Target, an HS6-type S12/L30/L7a ribosomal protein from Bacillota: MKIEEVKNLDKVIGTKQTIRALKEDKLKLVLIAKDADEHIIKNTQEIAAQKNVEINYVESMQQLGIACGIQVGAATVGILK

Starting antibody Fv: VH: QVQLVQSGAEVKKPGSSVKVSCKASGGSISSLTISWVRQAPGQGLEWMGWIAPSTGLTNYAQKFQGRVIITADESSNTAYMELNSLKSEDTAVYYCAKNLTEYDEDDGVLYYLGFDIWGQGTMVTVSS VL: DIVLTQTPLSLPVSLGDQASISCRSSQSALDKFGHNLLHWYLQKPGQSPKLLIYKASNRASGVPDRFSGSGSGTDFTLKISRVEAEDLGVYFCSQTGEGFAETFGAGTKLELK

Predicted structure:
């Protein structure tokens, strides 16, 4: 998925919301910022793998926040089915 | 504590360019987000853009898009702002500044909370 | 585009007075996590701006408790409980928007009567 497409997609923003949506089988894709805390990355990877949900990586929390059209950086974003 | 020290004052002719430097000390520029903000004499503050030196990612205010180039050199711990096609209304003090940041670990969100460290400012005068 | 309107533009005071400065935004400063991304600065004559308040109500490091910020959404207030000589200068509000862009108000000059 191209990063510039993210702004127009239905999504959840933030690690807590992304994990919840993963567990509820609501996501088709997870985006993770490479500069996020290692434990956040690891935990999100494990749950996404258990749910067979693809992960795409973005260079930074700033870039992910910009892609989502928000005022904050984000470690994780979930793209809704 | 990080400190930001800027290059000296400059006098420029209309149509020329200026490049102002902003050197960090007491910390690595790679962990910062550096903005450039200008202030015309007797006027308010105007945000121009930022750079994240670790990735080279930039974002520019629409007013300056196409005329401003913000760069960083991690090896010299220095950020730069270049403003092209100078006009008399570009006469201003140019500041570099870094964000205060807070990371919310539970939400996985990084907040940019204004500018807690500022350079001393660089006066750029554009006159014929 | 975000527009910040500060009132008053000039605020004459005597030392020891209480001062109050308003900042109104054309777009809510609340993010989706419940934080107001609205900040306050003081610029003393001949100096760089200094961060006073971030997220509407949090004092920056080293800022005396006579400074307080309040408000939410589009309306914000900075109060100084007892003005001291070192408090004189121009006060700016700013708001963080999409793409981490910053918008500044025009400023409020706090000056002696």

Heavy-chain (HC) and light-chain (LC) residues are numbered sequentially along each chain. All structures and binding outcomes here are computed, not measured.

The target site combines a helical stretch around M61, Q62 and I66 with the loop from G69 to A75, flanked by K7, I13 to Q17, and D37 to I40. CDR-H3 hydrogen-bonds backbone to backbone with target T15, G73 and A75, while CDR-H2 and CDR-L3 meet at target Q62 and I66. Each mutant is compared with the parent sequence, the best design so far.

## Mutant 1: HC E105→Y

HC E105 in CDR-H3 lies against target H39, near the like charge of target D37. Honestly, the prediction looks like a wash. Tyrosine rests on D37 instead, so any relief from repulsion may be offset by leaving H39.

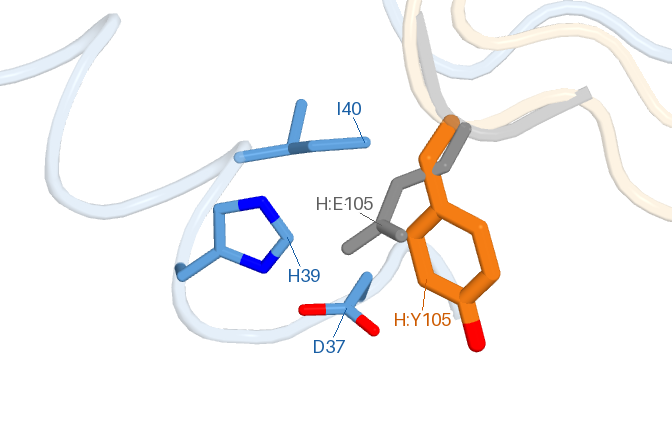
HC E105→Y near target D37, H39 and I40, with the old side chain gray, the new one orange and the target blue. Each close-up shows one of several predicted models, with close polar atoms joined by dashes; the text follows the consensus of the predictions, so the two can differ.

## Mutant 2: HC D107→V, Y111→F, Y112→W

In CDR-H3, D107 bonds to target T15 backbone to backbone, Y111 touches target V72, and Y112 both packs against and hydrogen-bonds to target Q62. Given these mutations, the variant is expected to fall far short of the parent sequence. Only the Q62 hydrogen bond goes, and LC F33 even gains target V72. The contacts don't explain so large a drop.

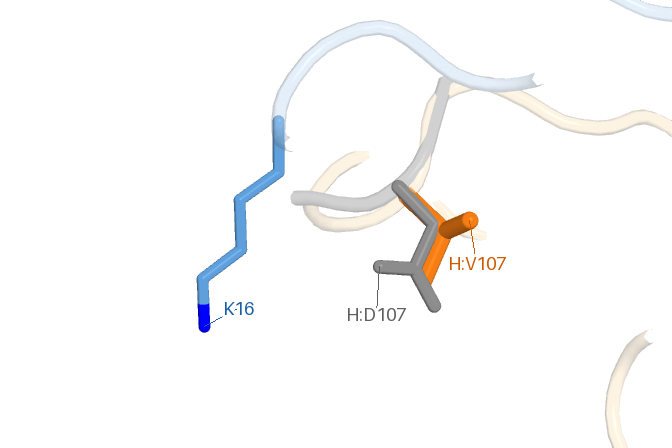
HC D107→V near target K16.

## Mutant 3: HC D107→N, HC Y112→N, LC K32→I

HC D107 and Y112 meet target T15 and Q62, and LC K32 in CDR-L1 leans on target I13. When these mutations are introduced, the modelled complex is about as tight. The T15 and I13 contacts survive, while N112 only grazes Q62. New packing of HC E105 on target I40 and LC D31 on target V72 may compensate.

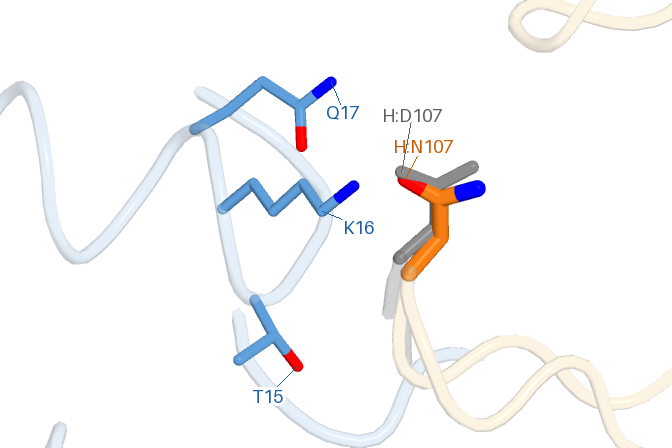
HC D107→N beside target T15, K16 and Q17.

## Mutant 4: HC Y112→N

This isolates the tyrosine that packs and hydrogen-bonds at target Q62. The predicted effect on binding is negligible. Asparagine hardly reaches Q62, so the ring and its bond seem dispensable, and losing that bond is unlikely to explain mutant 2.

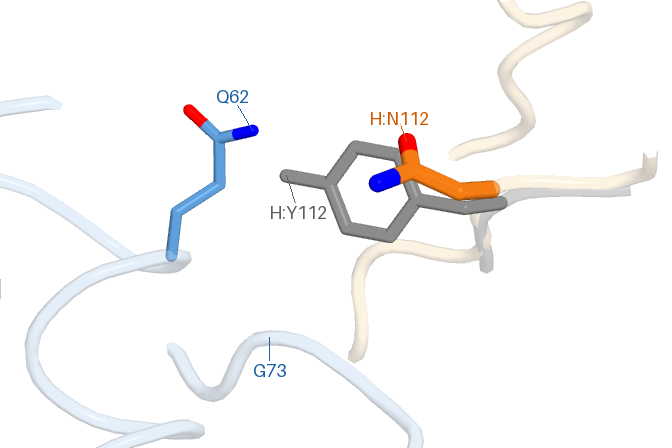
HC Y112→N near target Q62 and G73.

## Mutant 5: HC G108→W, LC G97→V, LC F100→W

HC G108 makes a backbone hydrogen bond to target A75. In CDR-L3, G97 skims target I70 and Q71, and F100 nestles among target Q62, I66 and Q71 to G73. Once these mutations are in, predicted affinity is far lower.

W108 keeps its bond and adds target T15, D37 and I40; V97 skims Q71; W100 trades G73 for G65 and a bond to the Q71 backbone. However, HC W50 leaves target Q62 and HC L110 leaves target M61. The added bulk may displace these neighbours.

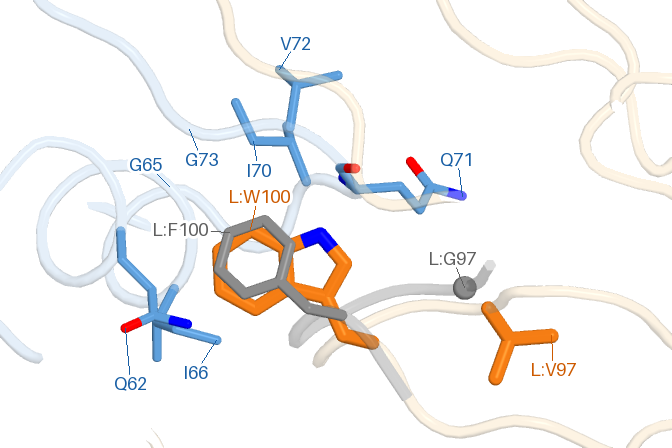
LC F100→W and G97→V among target Q62, I66 and I70 to G73.

## Mutant 6: HC W50→N

HC W50 in CDR-H2 covers target Q62 and I66. Following this mutation, predicted binding is reduced. Asparagine finds no stable contact, HC L57 loses target Q62, and LC F100 loses target G73. The broad indole probably both covers the helix and braces nearby side chains.

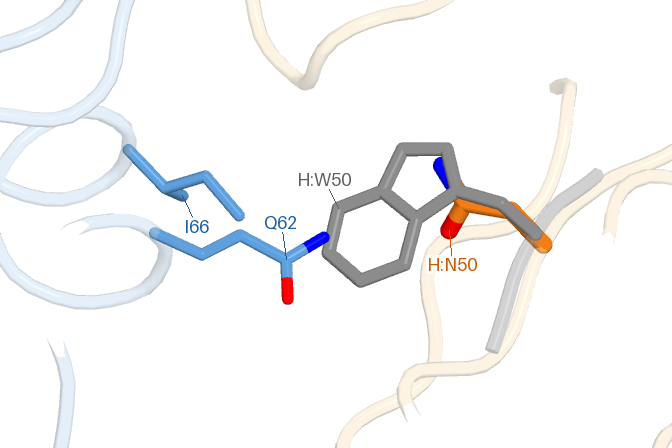
HC W50→N facing target Q62 and I66.

## Mutant 7: HC D107→N

HC D107 holds target T15 through its backbone. Honestly, removing its charge looks like a wash in the model. The bond persists, presumably because it needs no carboxylate, though LC F33 slips off target I13.

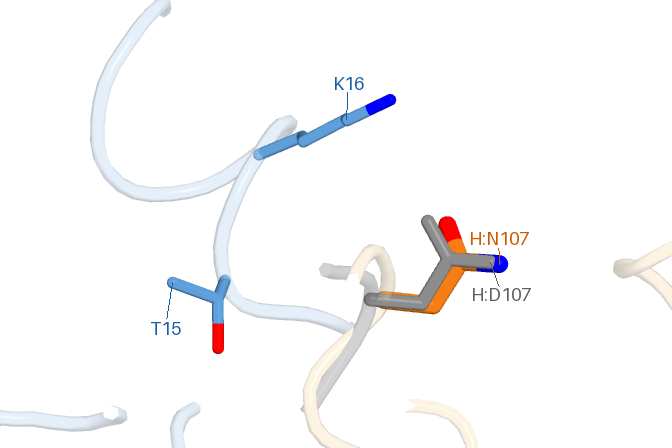
HC D107→N beside target T15 and K16.

## Mutant 8: HC Y103→L

HC Y103 in CDR-H3 rests on target M61. Given leucine here, the variant is expected to surpass the parent sequence. L103 settles against target I40, HC E105 no longer sits close to target D37, and HC L57 loses target Q62. A smaller aliphatic side chain may fit the hydrophobic I40 and M61 patch better. Y103→L is carried forward.

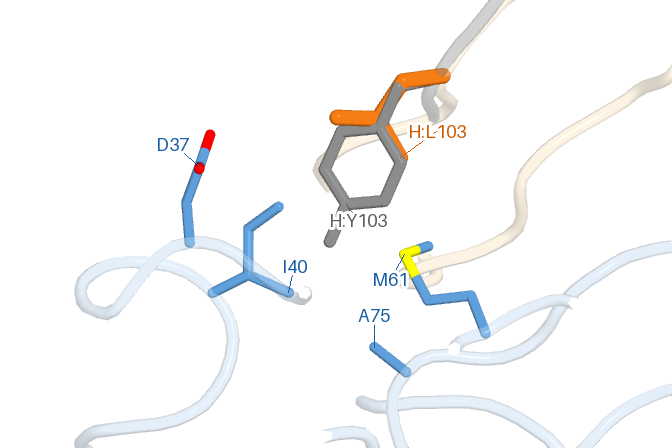
HC Y103→L among target D37, I40, M61 and A75.

## Mutant 9: HC D107→E, G108→S, L110→S

These CDR-H3 residues bond through their backbones to target T15, A75 and G73 respectively, and L110 also packs against target M61 and G73. When all three change, the modelled complex is weaker.

E107 loses the T15 bond and approaches the like-charged target D37. S108 picks up T15, but S110 stops packing on G73, and HC L103 leaves target I40. Repulsion and thinner hydrophobic cover are both plausible causes.

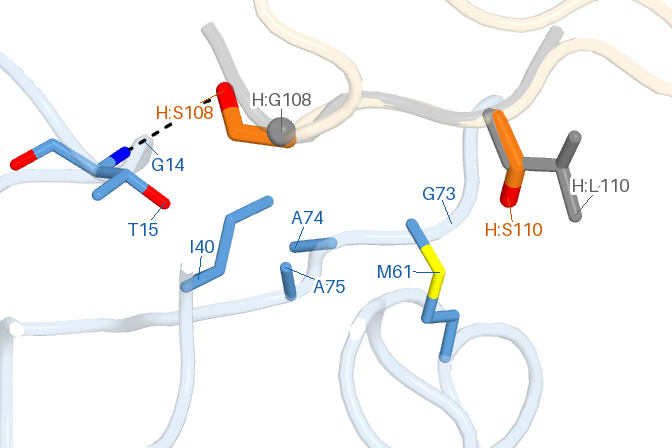
HC G108→S and L110→S near target T15, M61, G73 and A75.

## Mutant 10: HC D107→N

The aspartate bonded to target T15 changes again, now alongside HC L103. No real effect on binding is predicted. The backbone bond stays and small gains and losses occur elsewhere, again suggesting that the charge matters little.

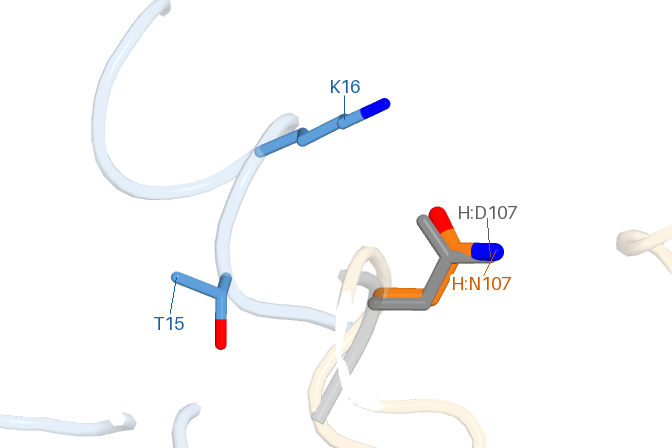
HC D107→N next to target T15 and K16.

## Mutant 11: HC L100→R

HC L100 in CDR-H3 has no lasting contact with the target. Once arginine is in the sequence, predicted affinity is essentially unchanged. It makes no stable contact either, so the position probably lies outside the interface.

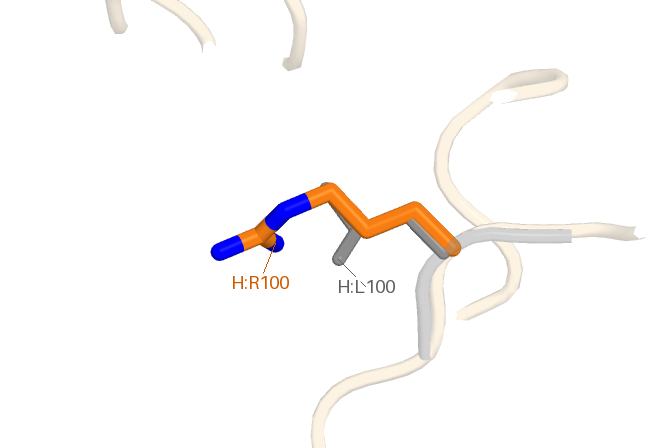
HC L100→R, with no target residue close enough to draw.

## Mutant 12: HC T33→I, LC L37→F, LC F100→L

HC T33 in CDR-H1 hydrogen-bonds to target Q62, LC L37 in CDR-L1 touches target Q71, and LC F100 spans target Q62, I66, Q71 and V72. Following these mutations, predicted binding is sharply reduced.

I33 merely packs against Q62, F37 adds V72, and LC L100 retains only Q71. HC W50 also loses Q62. The missing phenyl bridge between target helix and loop is a likely cause, though it is not tested alone.

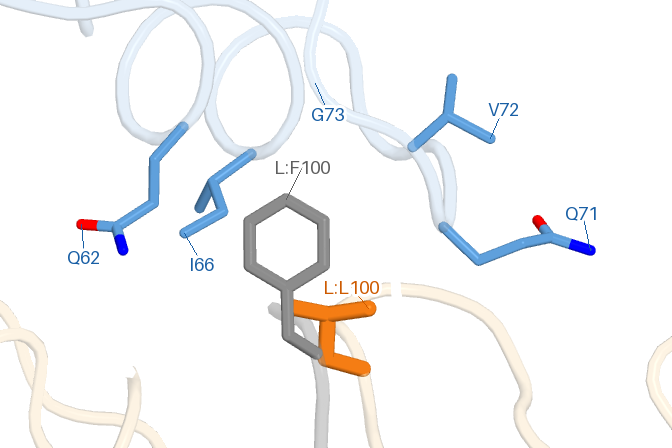
LC F100→L among target Q62, I66 and Q71 to G73.

## Mutant 13: HC T33→D, D107→N, V109→I

HC T33 bonds to target Q62, D107 bonds to target T15, and V109 in CDR-H3 touches target V72. Honestly, this mutant looks like an improvement in the model.

D33 barely reaches Q62, the N107 backbone gains another bond to T15, and I109 extends to target A74. HC L103 shifts from target I40 to M61, and HC L57 regains Q62. Isoleucine may cover the nonpolar loop more fully, and D107→N alone was neutral, but no single mutation can be credited. All three are carried forward.

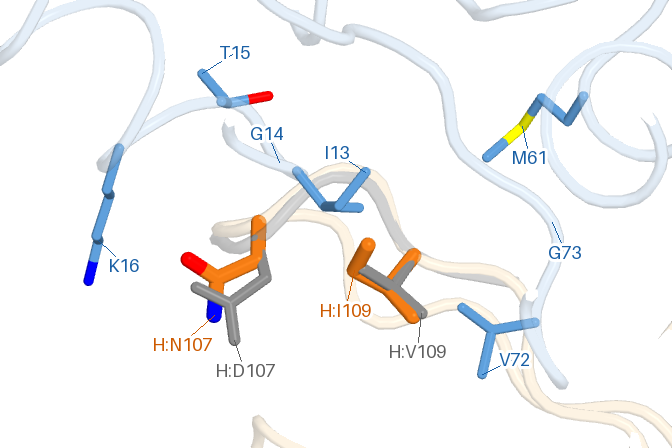
HC V109→I and D107→N near target I13 to K16, V72 and G73.

## Mutant 14: HC N107→D, LC G97→R, LC E98→D

HC N107 bonds to target T15, and LC G97 skims target I70 and Q71. LC E98 forms a salt bridge with target K7 and touches target G69. Given these mutations, the variant is expected to bind far less well than the parent sequence.

D107 keeps only the backbone-to-backbone bond, R97 and D98 just brush Q71, and the salt bridge is gone. As in mutant 5, replacing G97 may distort CDR-L3.

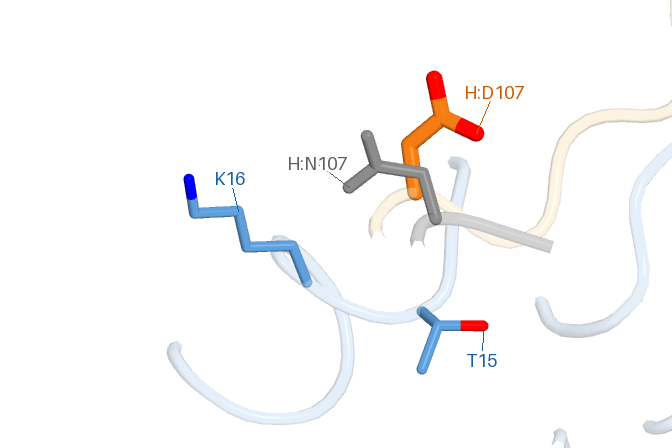
HC N107→D beside target T15 and K16.

## Mutant 15: LC F33→Y, G97→E, G99→V

LC F33 in CDR-L1 grazes target I13 and Q17, G97 skims target I70 and Q71, and G99 bonds to the I70 backbone. When these mutations are introduced, the modelled complex is much weaker.

Y33 bonds to the I13 backbone, E97 brushes Q71, and V99 keeps its bond while adding target I66. Yet HC L57 and L110 leave target Q62, and HC Y112 loses its bond there. CDR-L3 may need its glycines for shape or clearance.

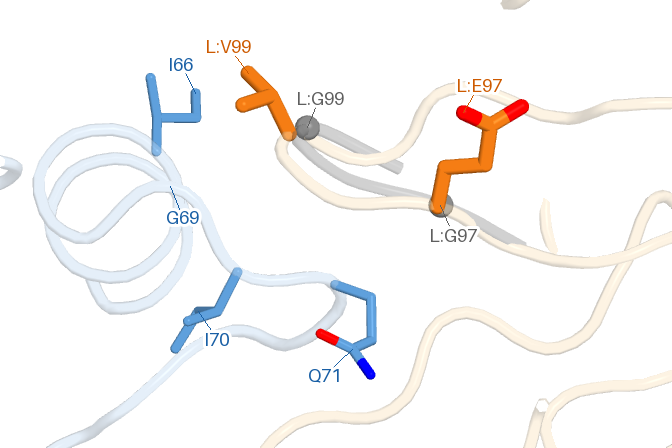
LC G99→V and G97→E near target I66 and G69 to Q71.

## Mutant 16: HC E105→Q

HC E105 now hydrogen-bonds to target H39 and touches target I40, close to target D37. The mutation has no clear predicted effect. Glutamine removes the charge clash but barely meets H39 and I40, while HC N107 gains contacts along target G14 to K16. As with tyrosine, gains and losses may cancel.

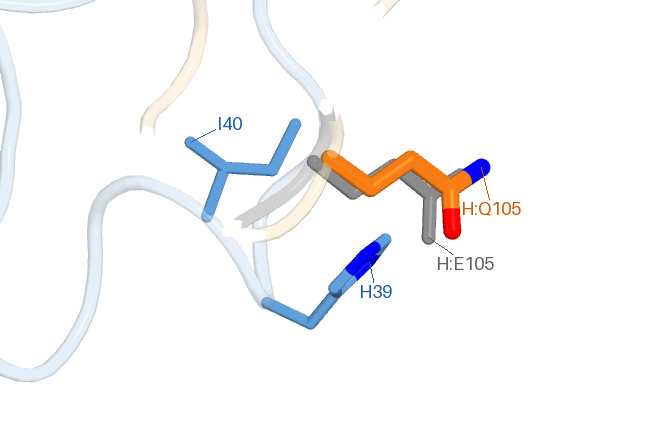
HC E105→Q near target H39 and I40.

## Mutant 17: LC E98→S

LC E98 pairs with target K7 and lies against target G69. Once serine is in place, predicted affinity is about the same. It hydrogen-bonds to the G69 backbone instead. The salt bridge seems replaceable, which strengthens the suspicion of G97→R in mutant 14.

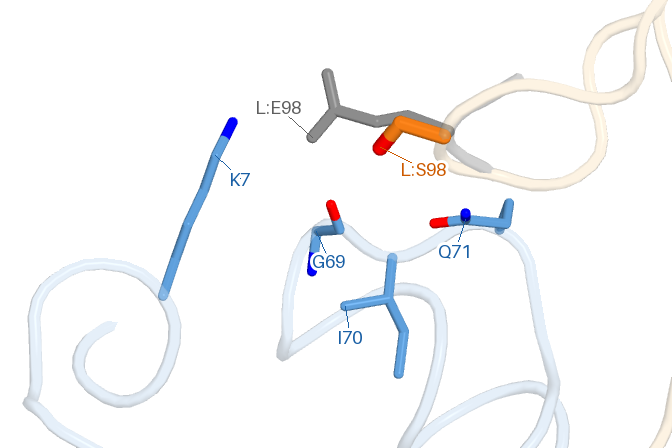
LC E98→S near target K7 and G69 to Q71.

## Mutant 18: HC L57→N, HC G108→K, LC G99→D

HC L57 in CDR-H2 covers target Q62, Q63 and I66, while HC G108 and LC G99 bond to the target backbone at A75 and I70. Following these mutations, predicted binding is greatly reduced. The model cannot place the antibody reliably, so no new contacts can be read. Lost hydrophobic cover and charges at close-fitting glycines could each contribute.

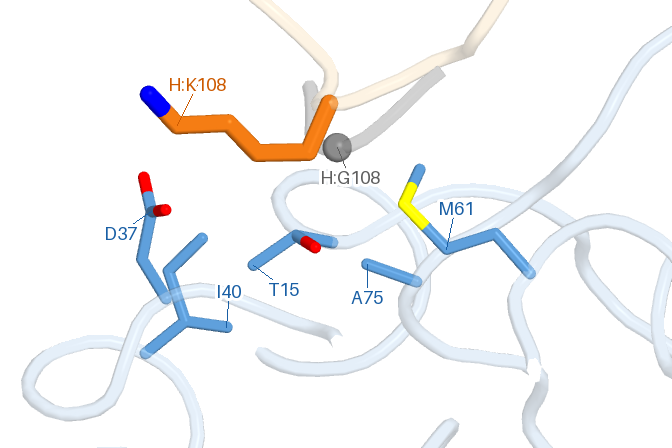
HC G108→K near target T15, D37, I40, M61 and A75.

## What the target wants

The best design is mutant 13: VH: QVQLVQSGAEVKKPGSSVKVSCKASGGSISSLDISWVRQAPGQGLEWMGWIAPSTGLTNYAQKFQGRVIITADESSNTAYMELNSLKSEDTAVYYCAKNLTELDEDNGILYYLGFDIWGQGTMVTVSS VL: DIVLTQTPLSLPVSLGDQASISCRSSQSALDKFGHNLLHWYLQKPGQSPKLLIYKASNRASGVPDRFSGSGSGTDFTLKISRVEAEDLGVYFCSQTGEGFAETFGAGTKLELK

It carries HC T33→D, Y103→L, D107→N and V109→I. Its modelled interface is confident, and it is predicted to bind far better than the starting design.

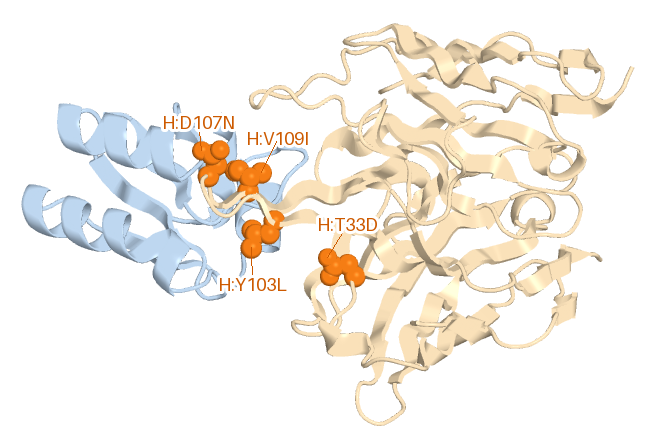
The whole final complex, with the target pale blue, the binder pale orange and side chains that differ from the start as orange spheres.

The predictions favor hydrophobic cover over the target helix at Q62 and I66, from tryptophan at HC 50, leucine at HC 57 and phenylalanine at LC 100, which also reaches the Q71 to G73 loop. In CDR-H3 they favor aliphatic side chains: leucine at 103 by target I40 and M61, isoleucine at 109 over V72 and A74, and leucine at 110 by G73. Of these positions, only HC 50 and 103 are tested alone.

Backbone hydrogen bonds link HC 107, 108 and 110 and LC 99 to the target, with asparagine or aspartate both tolerated at HC 107. The side-chain bonds of HC E105, HC Y112 and LC E98 appear replaceable.

The predictions argue against a small polar residue at HC 50 and, less directly, against resizing LC F100 or replacing HC G108, LC G97 or LC G99. Every mutant that alters one of those glycines is predicted to bind worse, even when it adds contacts, although each carries other mutations too.